Mutating a helical minibinder against thioredoxin

A tryptophan just ahead of the active-site cysteines is the most distinctive residue of this site on the target, a thioredoxin from Bacillota. An 83-residue minibinder was mutated against it in steps, each made on the current lead, the best design up to that point. All structures and effects on binding here came from computation, and none was measured.

Target sequence: MAIEATKDNLKALTAEGTVVVDFWAPWCGPCKVLDPMLTALEQELPALKVVRYNVEKDHTLPSTMGIMSVPTLVIYQQGEAREKVTGVYPKDKLKRYFEQKLEA

Starting binder: GPHSDRYSDIVDALRRGDVAEARRRLRQRYHDYRQLRRLLREDPDMDPELRRLVERQIARHRRNLEALRRDPRLAGAFAELEQ

Co-folded model of the target and the binder:
């Protein structure tokens, strides 16, 4: 089960390595599809860490980060938010994208 | 519960008379529905278990959207989304 990210622990969870933050909501169908993809990818790519941020529990931090829709993935590398990816994509395309981030 | 996406937030907004909020949430749900349909088109080799999940989400969205279609306050939003 993916680790829950909140306003209070996000900085600590994203401080090191490559961390993908999955901003999601309970009503979001695409989010429900993305979750098992990310679970599988975390197992396939051991250097990748995935955490999940429920925007219904707090919408203020996502808003200040310019997150206007879910699902949105924010890629953190070495504690810095580097990229945002909005929407859901085929798992193989998402895997290639993460492989490129991990190689950089 | 965690398995539910019954559009209750939209129904509650309509009960309060907050049609603008209901329309805003409808547009988000319609976008989600289209995104899922696009995913099926773009990934013909999708894992069978994932395909079933996507198909279940599409069917759930379709049923909820058809139920909301009966409310005339949402007719304009549906017309815009379906152009």
């Amino acid at each position: 089960m993916a680790i829950e990210a909140t306003k209070d622990n996000l900085k600590a969870l994203t401080a090191e390595g490559t961390v993908v933050v999955d901003f999601w909501a309970p009503w979001c169908g695409p989010c429900k599809v993305l979750d098992p993809m990310l679970t599988a990818l975390e197992q396939e790519l051991p250097a990748l860490k995935v955490v999940r941020y429920n925007v219904e529990k707090d919408h203020t931090l996502p808003s200040t980060m310019g997150i206007m829709s879910v699902p949105t993935l924010v890629i953190y590398q070495q504690g810095e938010a580097r990229e945002k990816v909005t929407g859901v994509y085929p798992k193989d395309k998402l895997k290639r994208y993460f492989e490129q981030k991990l190689e950089a | 519960g965690p398995h539910s996406d019954r559009y209750s937030d939209i129904v509650d907004a309509l009960r309060r008379g907050d049609v603008a909020e209901a329309r805003r949430r409808l547009r988000q749900r319609y976008h989600d529905y289209r995104q899922l349909r696009r995913l099926l088109r773009e990934d013909p080799d999708m894992d069978p278990e994932l395909r079933r999940l996507v198909e279940r989400q599409i069917a759930r969205h379709r049923r909820n959207l058809e139920a909301l279609r009966r409310d005339p306050r949402l007719a304009g939003a549906f017309a815009e989304l379906e152009q």

In the starting model, the binder's helix 2 ran from that tryptophan, target W27, past G29 and P30 to the target loop spanning G87 to P90. Binder helix 3 lay against target K32, V33 and M37.

Step 1 combined Q35V and L36T in binder helix 2, and predicted affinity was far lower. Q35 had hydrogen-bonded to the backbone of target V88, while L36 had covered target G29, P30 and V33. The variant could not be placed reliably. Valine cannot make that side-chain hydrogen bond, threonine offers less nonpolar surface than leucine, and both suit helices poorly, so either mutation could have hurt.

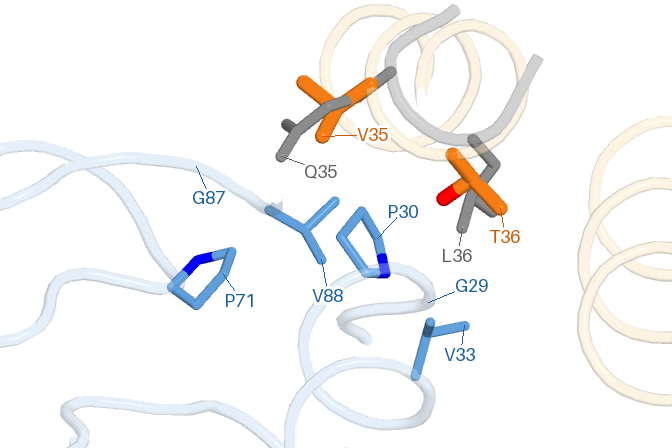
Q35V and L36T overlaid on the earlier pose near target P30, V33 and V88, with old side chains gray, new ones orange and target residues blue. Throughout, dashed lines are the polar contacts of just the one model drawn; the discussion ignores those that don't recur across predictions.

Step 2, Q28L with V54W, ranked far lower than the current lead. Binder Q28 had rested against target W27, and V54 in helix 3 against target V33. No dependable binding geometry emerged, so crowding by the much larger tryptophan was only a possible explanation.

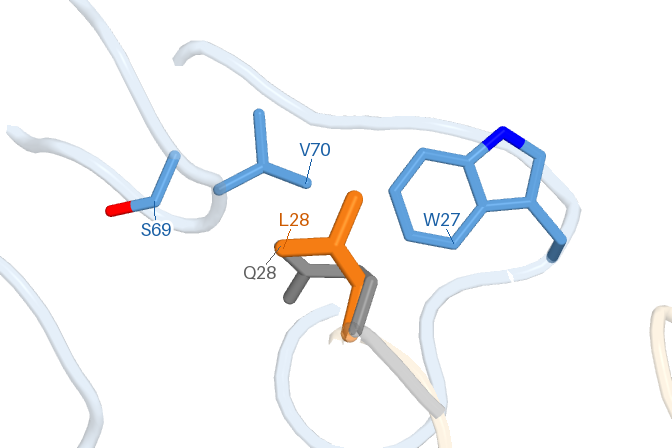
Q28L superimposed on the earlier pose, with target W27, S69 and V70.

With R29M and H61R in step 3, the modelled interaction got weaker. Methionine did not keep the hold of binder R29 on target W27, and R61 in helix 3 only grazed target W27, C28 and G29. Binder R6 moved onto the tryptophan, but Q35 lost its packing against target G87 and V88, and Q57 left target K32, suggesting a wider loosening.

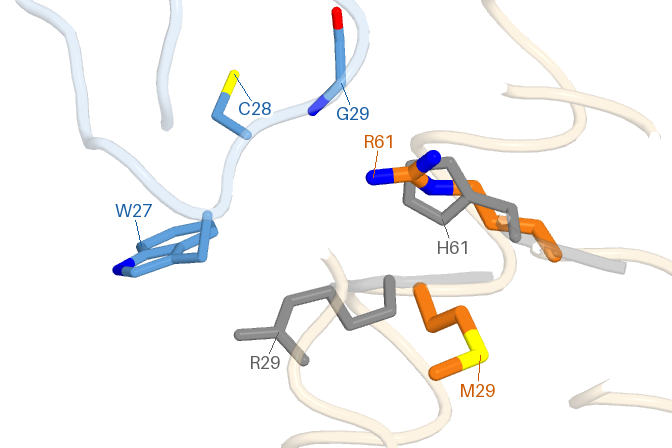
H61R and R29M beside target W27, C28 and G29.

Step 4 tried P2V and Q35S, which came out behind in the prediction. Binder position 2 had no lasting target contact in either form. Serine at 35 gave up the glutamine's contacts with target P30, G87 and V88, including the backbone hydrogen bond, probably because it was too short to reach.

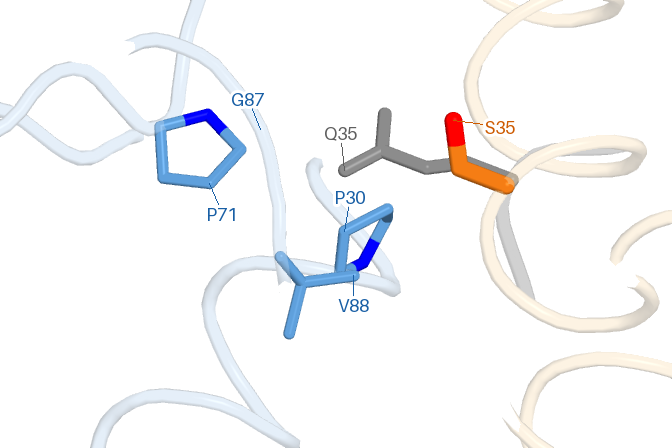
Q35S with target P30, G87 and V88.

In step 5, R29Q and L39F left predicted affinity much lower. At binder position 39 in helix 2, phenylalanine kept the leucine's contacts with target M37, V88, Y89 and P90 and added V33. However, binder Q29 and Q28 both lacked contact with target W27, where R6 settled, and packing against target V88 by Q35 and K32 by Q57 was lost. Either the missing arginine or the bulkier ring might have shifted the helix.

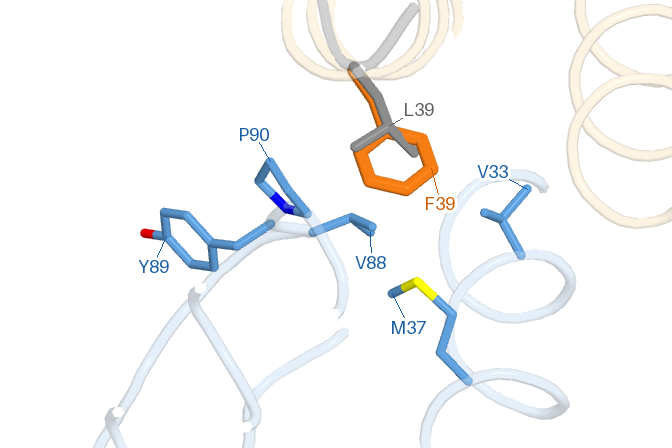
L39F among target V33, M37, V88, Y89 and P90.

Step 6 paired R29K with D32A and ranked far lower. Binder K29 hydrogen-bonded to the backbone of target W27 in place of the arginine's packing, and A32 still met target P30, as the aspartate had. Binder R6 gained contact with W27 while Q28 lost it, and Q35 lost both target G87 and its bond to V88. The new hydrogen bond apparently did not make up for these losses.

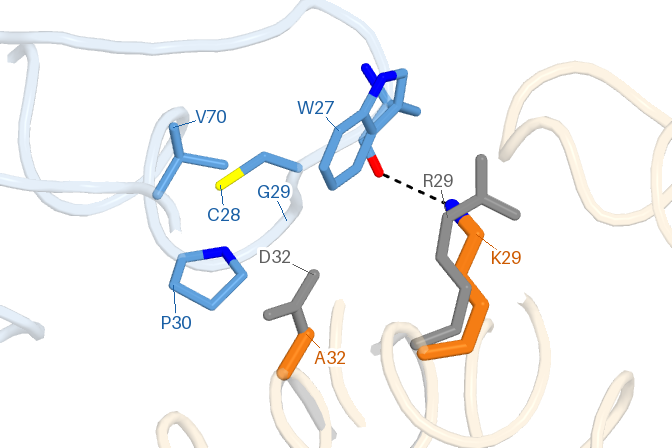
D32A and R29K near target W27, G29 and P30.

Step 7 introduced S4D and L50W, and the modelled interaction became much weaker. D4 in binder helix 1 only brushed target P26. In helix 3, L50 had touched target M37, whereas tryptophan spread over P36, M37, A40 and K91. Binder L39 meanwhile lost M37, so the larger ring may have gained its reach at a neighbor's expense.

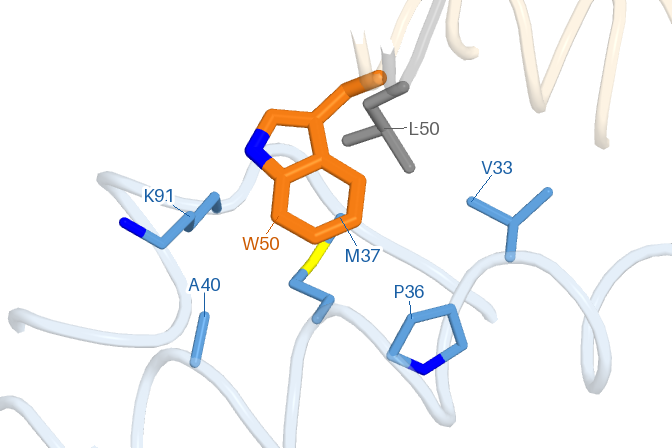
L50W with target P36, M37, A40 and K91.

Q28F and L39W, in step 8, came out far behind in the prediction. Binder Q28 had lain against target W27, and L39 between target M37 and the V88 to P90 stretch. The variant's placement was too uncertain to read new contacts, though the aromatic rings may have been too large for those spaces.

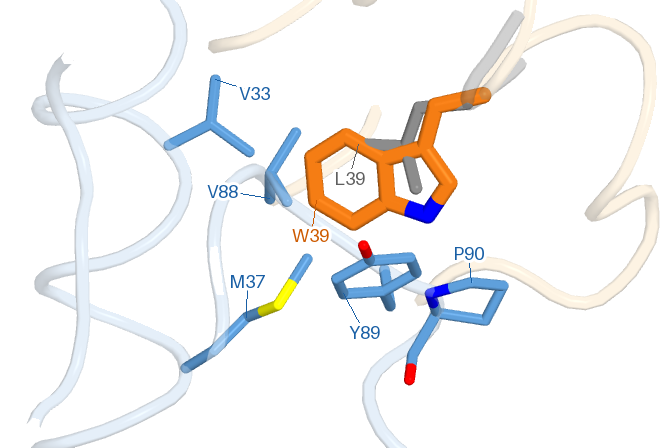
L39W laid over the earlier pose, near target M37, V88, Y89 and P90.

Step 9 made D47E and Q57E, and predicted affinity was higher. Binder Q57 in helix 3 had contacted target G29 and K32. Glutamate, similar in size but negatively charged, kept G29 and formed a salt bridge with the lysine. E47, in a binder loop, came just within reach of target K91, where the aspartate had made no steady contact. Better charge matching at either position could explain the gain, and both mutations entered the current lead.

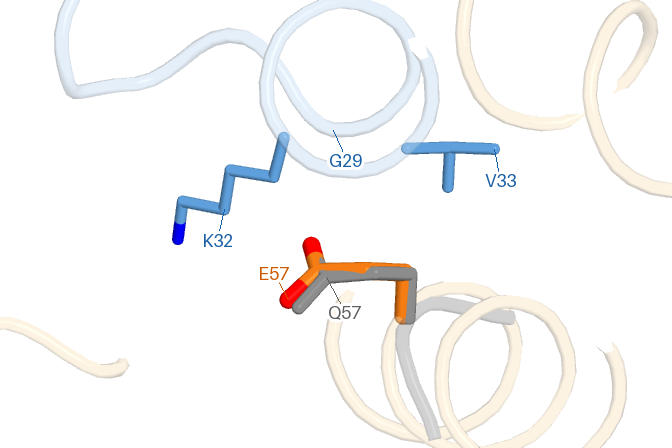
Q57E beside target G29, K32 and V33.

Step 10, D5E with R6N in binder helix 1, left the ranking essentially unchanged. Position 5 stayed off the target, while N6 gained a contact with target W27 that R6 had lacked. That extra contact brought no evident benefit, and neither mutation was kept.

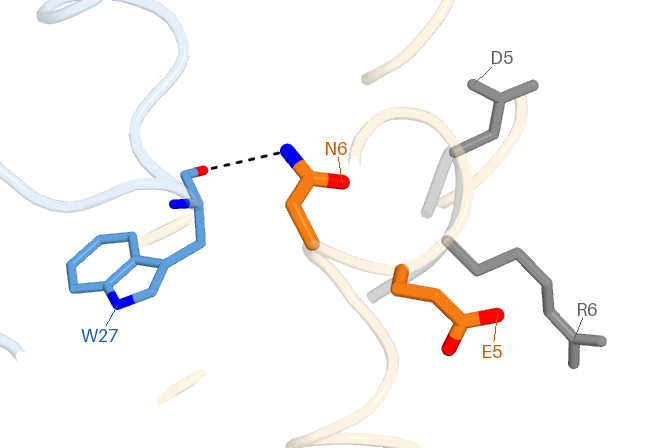
D5E and R6N with target W27, the old binder overlaid on the new pose.

For step 11, E42Y and D43V gave a far weaker modelled interaction. At the end of binder helix 2, tyrosine lost the glutamate's glancing contact with target P90. V43 in the following loop still met P90, as D43 had, but binder L39 lost target Y89. Removing acidic side chains near target K91 may also have mattered, although neither had shown a salt bridge.

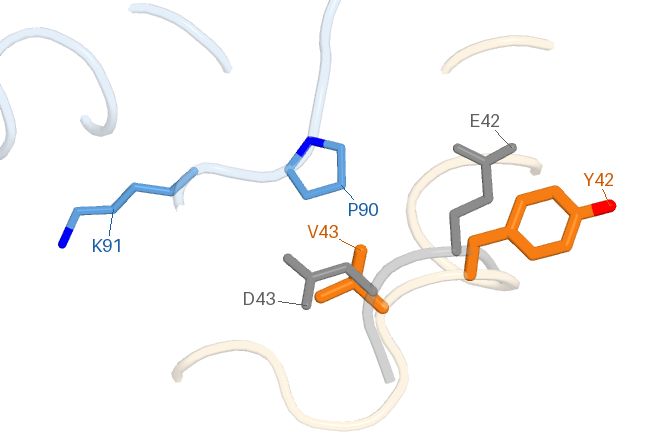
D43V and E42Y near target P90 and K91.

Step 12 put V54A and R60I into binder helix 3, and the design ranked higher. R60 had held a positive charge close to target K32, whereas isoleucine was neutral and stayed clear of the target. A54 only skimmed target V33, which the valine had contacted and binder L50 now reached. Relief of repulsion was a plausible but incomplete explanation, since binder R6 moved against K32 and the E57 salt bridge disappeared. Both mutations were carried into the current lead.

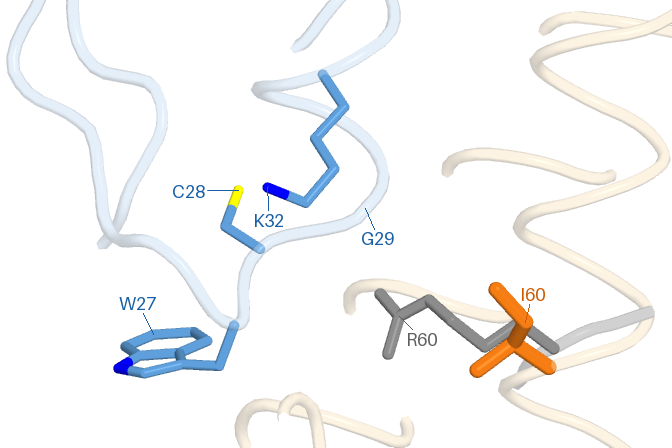
R60I with target W27, G29 and K32.

In step 13, D9P and R29K lowered predicted affinity. Binder K29 again exchanged packing against target W27 for a bond to its backbone, and Q28 lost the tryptophan, although A54 closed on target V33. Binder position 9 stayed outside the interface, but proline could have disturbed helix 1.

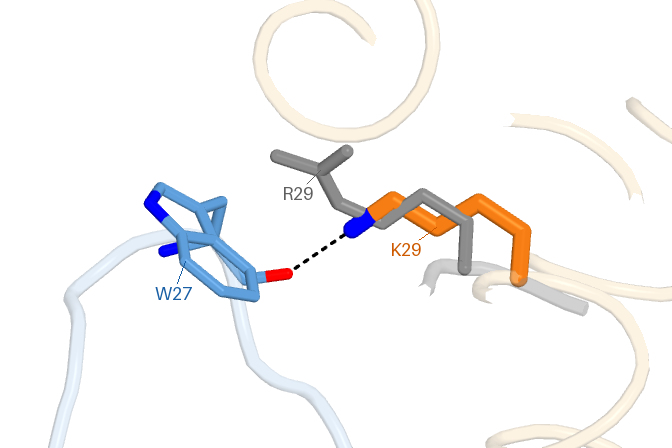
R29K next to target W27.

Step 14 combined R23Q and R29K and fell behind in the prediction. Position 23 in binder helix 2 made no lasting target contact before or after, and K29 made only marginal contact with target W27. Lysine keeps arginine's charge but lacks its flat guanidinium group, which may fit better against an aromatic ring.

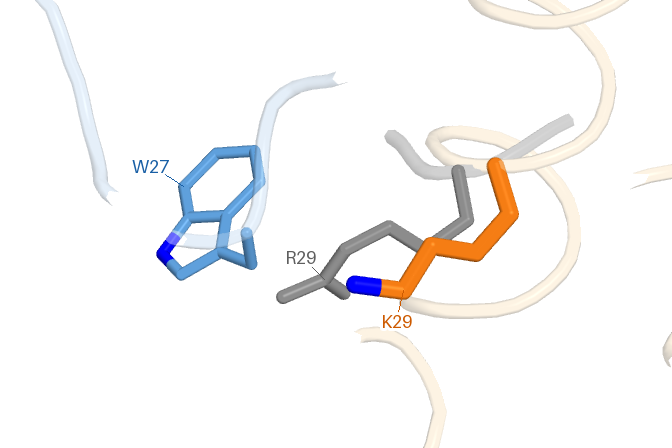
R29K and target W27.

Step 15, R29K with Y33F, ranked lower. Neither aromatic residue at binder position 33 engaged the target steadily. Binder A54 gained target V33, but K29 again only grazed W27, where the arginine had sat closely. The recurring pattern pointed toward the lysine, though it was never tested alone.

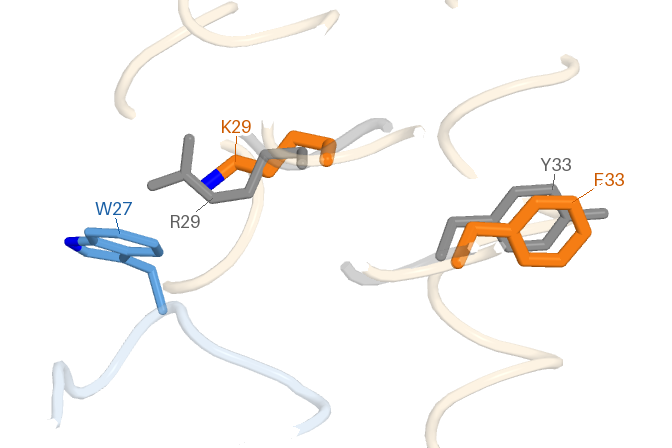
R29K and Y33F shown with target W27.

Step 16 tried L36R and L50I, and predicted affinity was far lower. Binder L36 had covered target G29, P30 and V33, and L50 had spanned target V33, P36 and M37. The variant gave no trustworthy complex. Placing a charge on that nonpolar patch was a likely cost, and the differently branched isoleucine may have added to it.

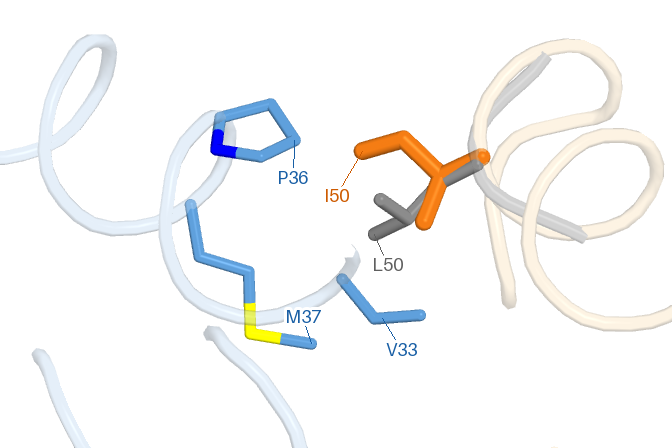
L50I superimposed on the earlier pose, with target V33, P36 and M37.

The best design overall was the one from step 12, carrying D47E, V54A, Q57E and R60I. It ranked higher than the start, and its interface was predicted with confidence.

Final binder: GPHSDRYSDIVDALRRGDVAEARRRLRQRYHDYRQLRRLLREDPDMEPELRRLAEREIAIHRRNLEALRRDPRLAGAFAELEQ

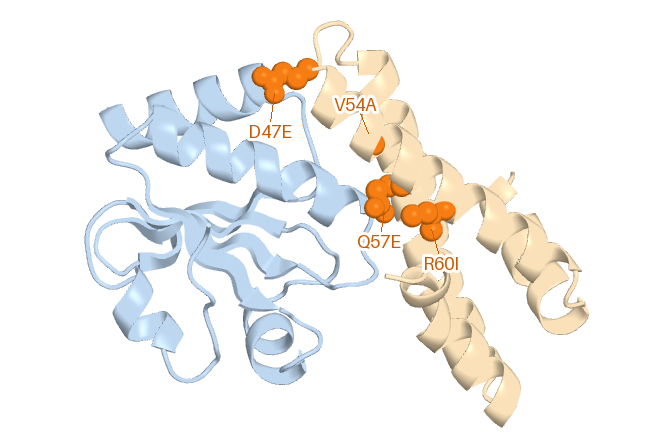
The final complex, with the target pale blue, the binder pale orange and side chains that differ from the start as orange spheres.

The predictions favored a binder that covered the target's nonpolar surface, from P30 through V33 and M37 to V88, Y89 and P90, with medium-sized aliphatic side chains: binder L36, L39 and L50, alongside the unmutated L53. They also favored glutamine at binder position 35, long enough to bond to the backbone of target V88, and binder Q28 and R29 against target W27. Because mutations came in pairs, each single-position preference remained an inference.

Around that core, the predictions favored acidic or neutral binder residues near target K32 and K91, as with E57, E47 and I60, along with keeping D32, E42 and D43, and they accepted a small residue at 54. The things to avoid were aromatic bulk at binder positions 28, 39, 50 and 54, polar or charged residues at 36, a shorter side chain at 35, and replacing R29, even with lysine.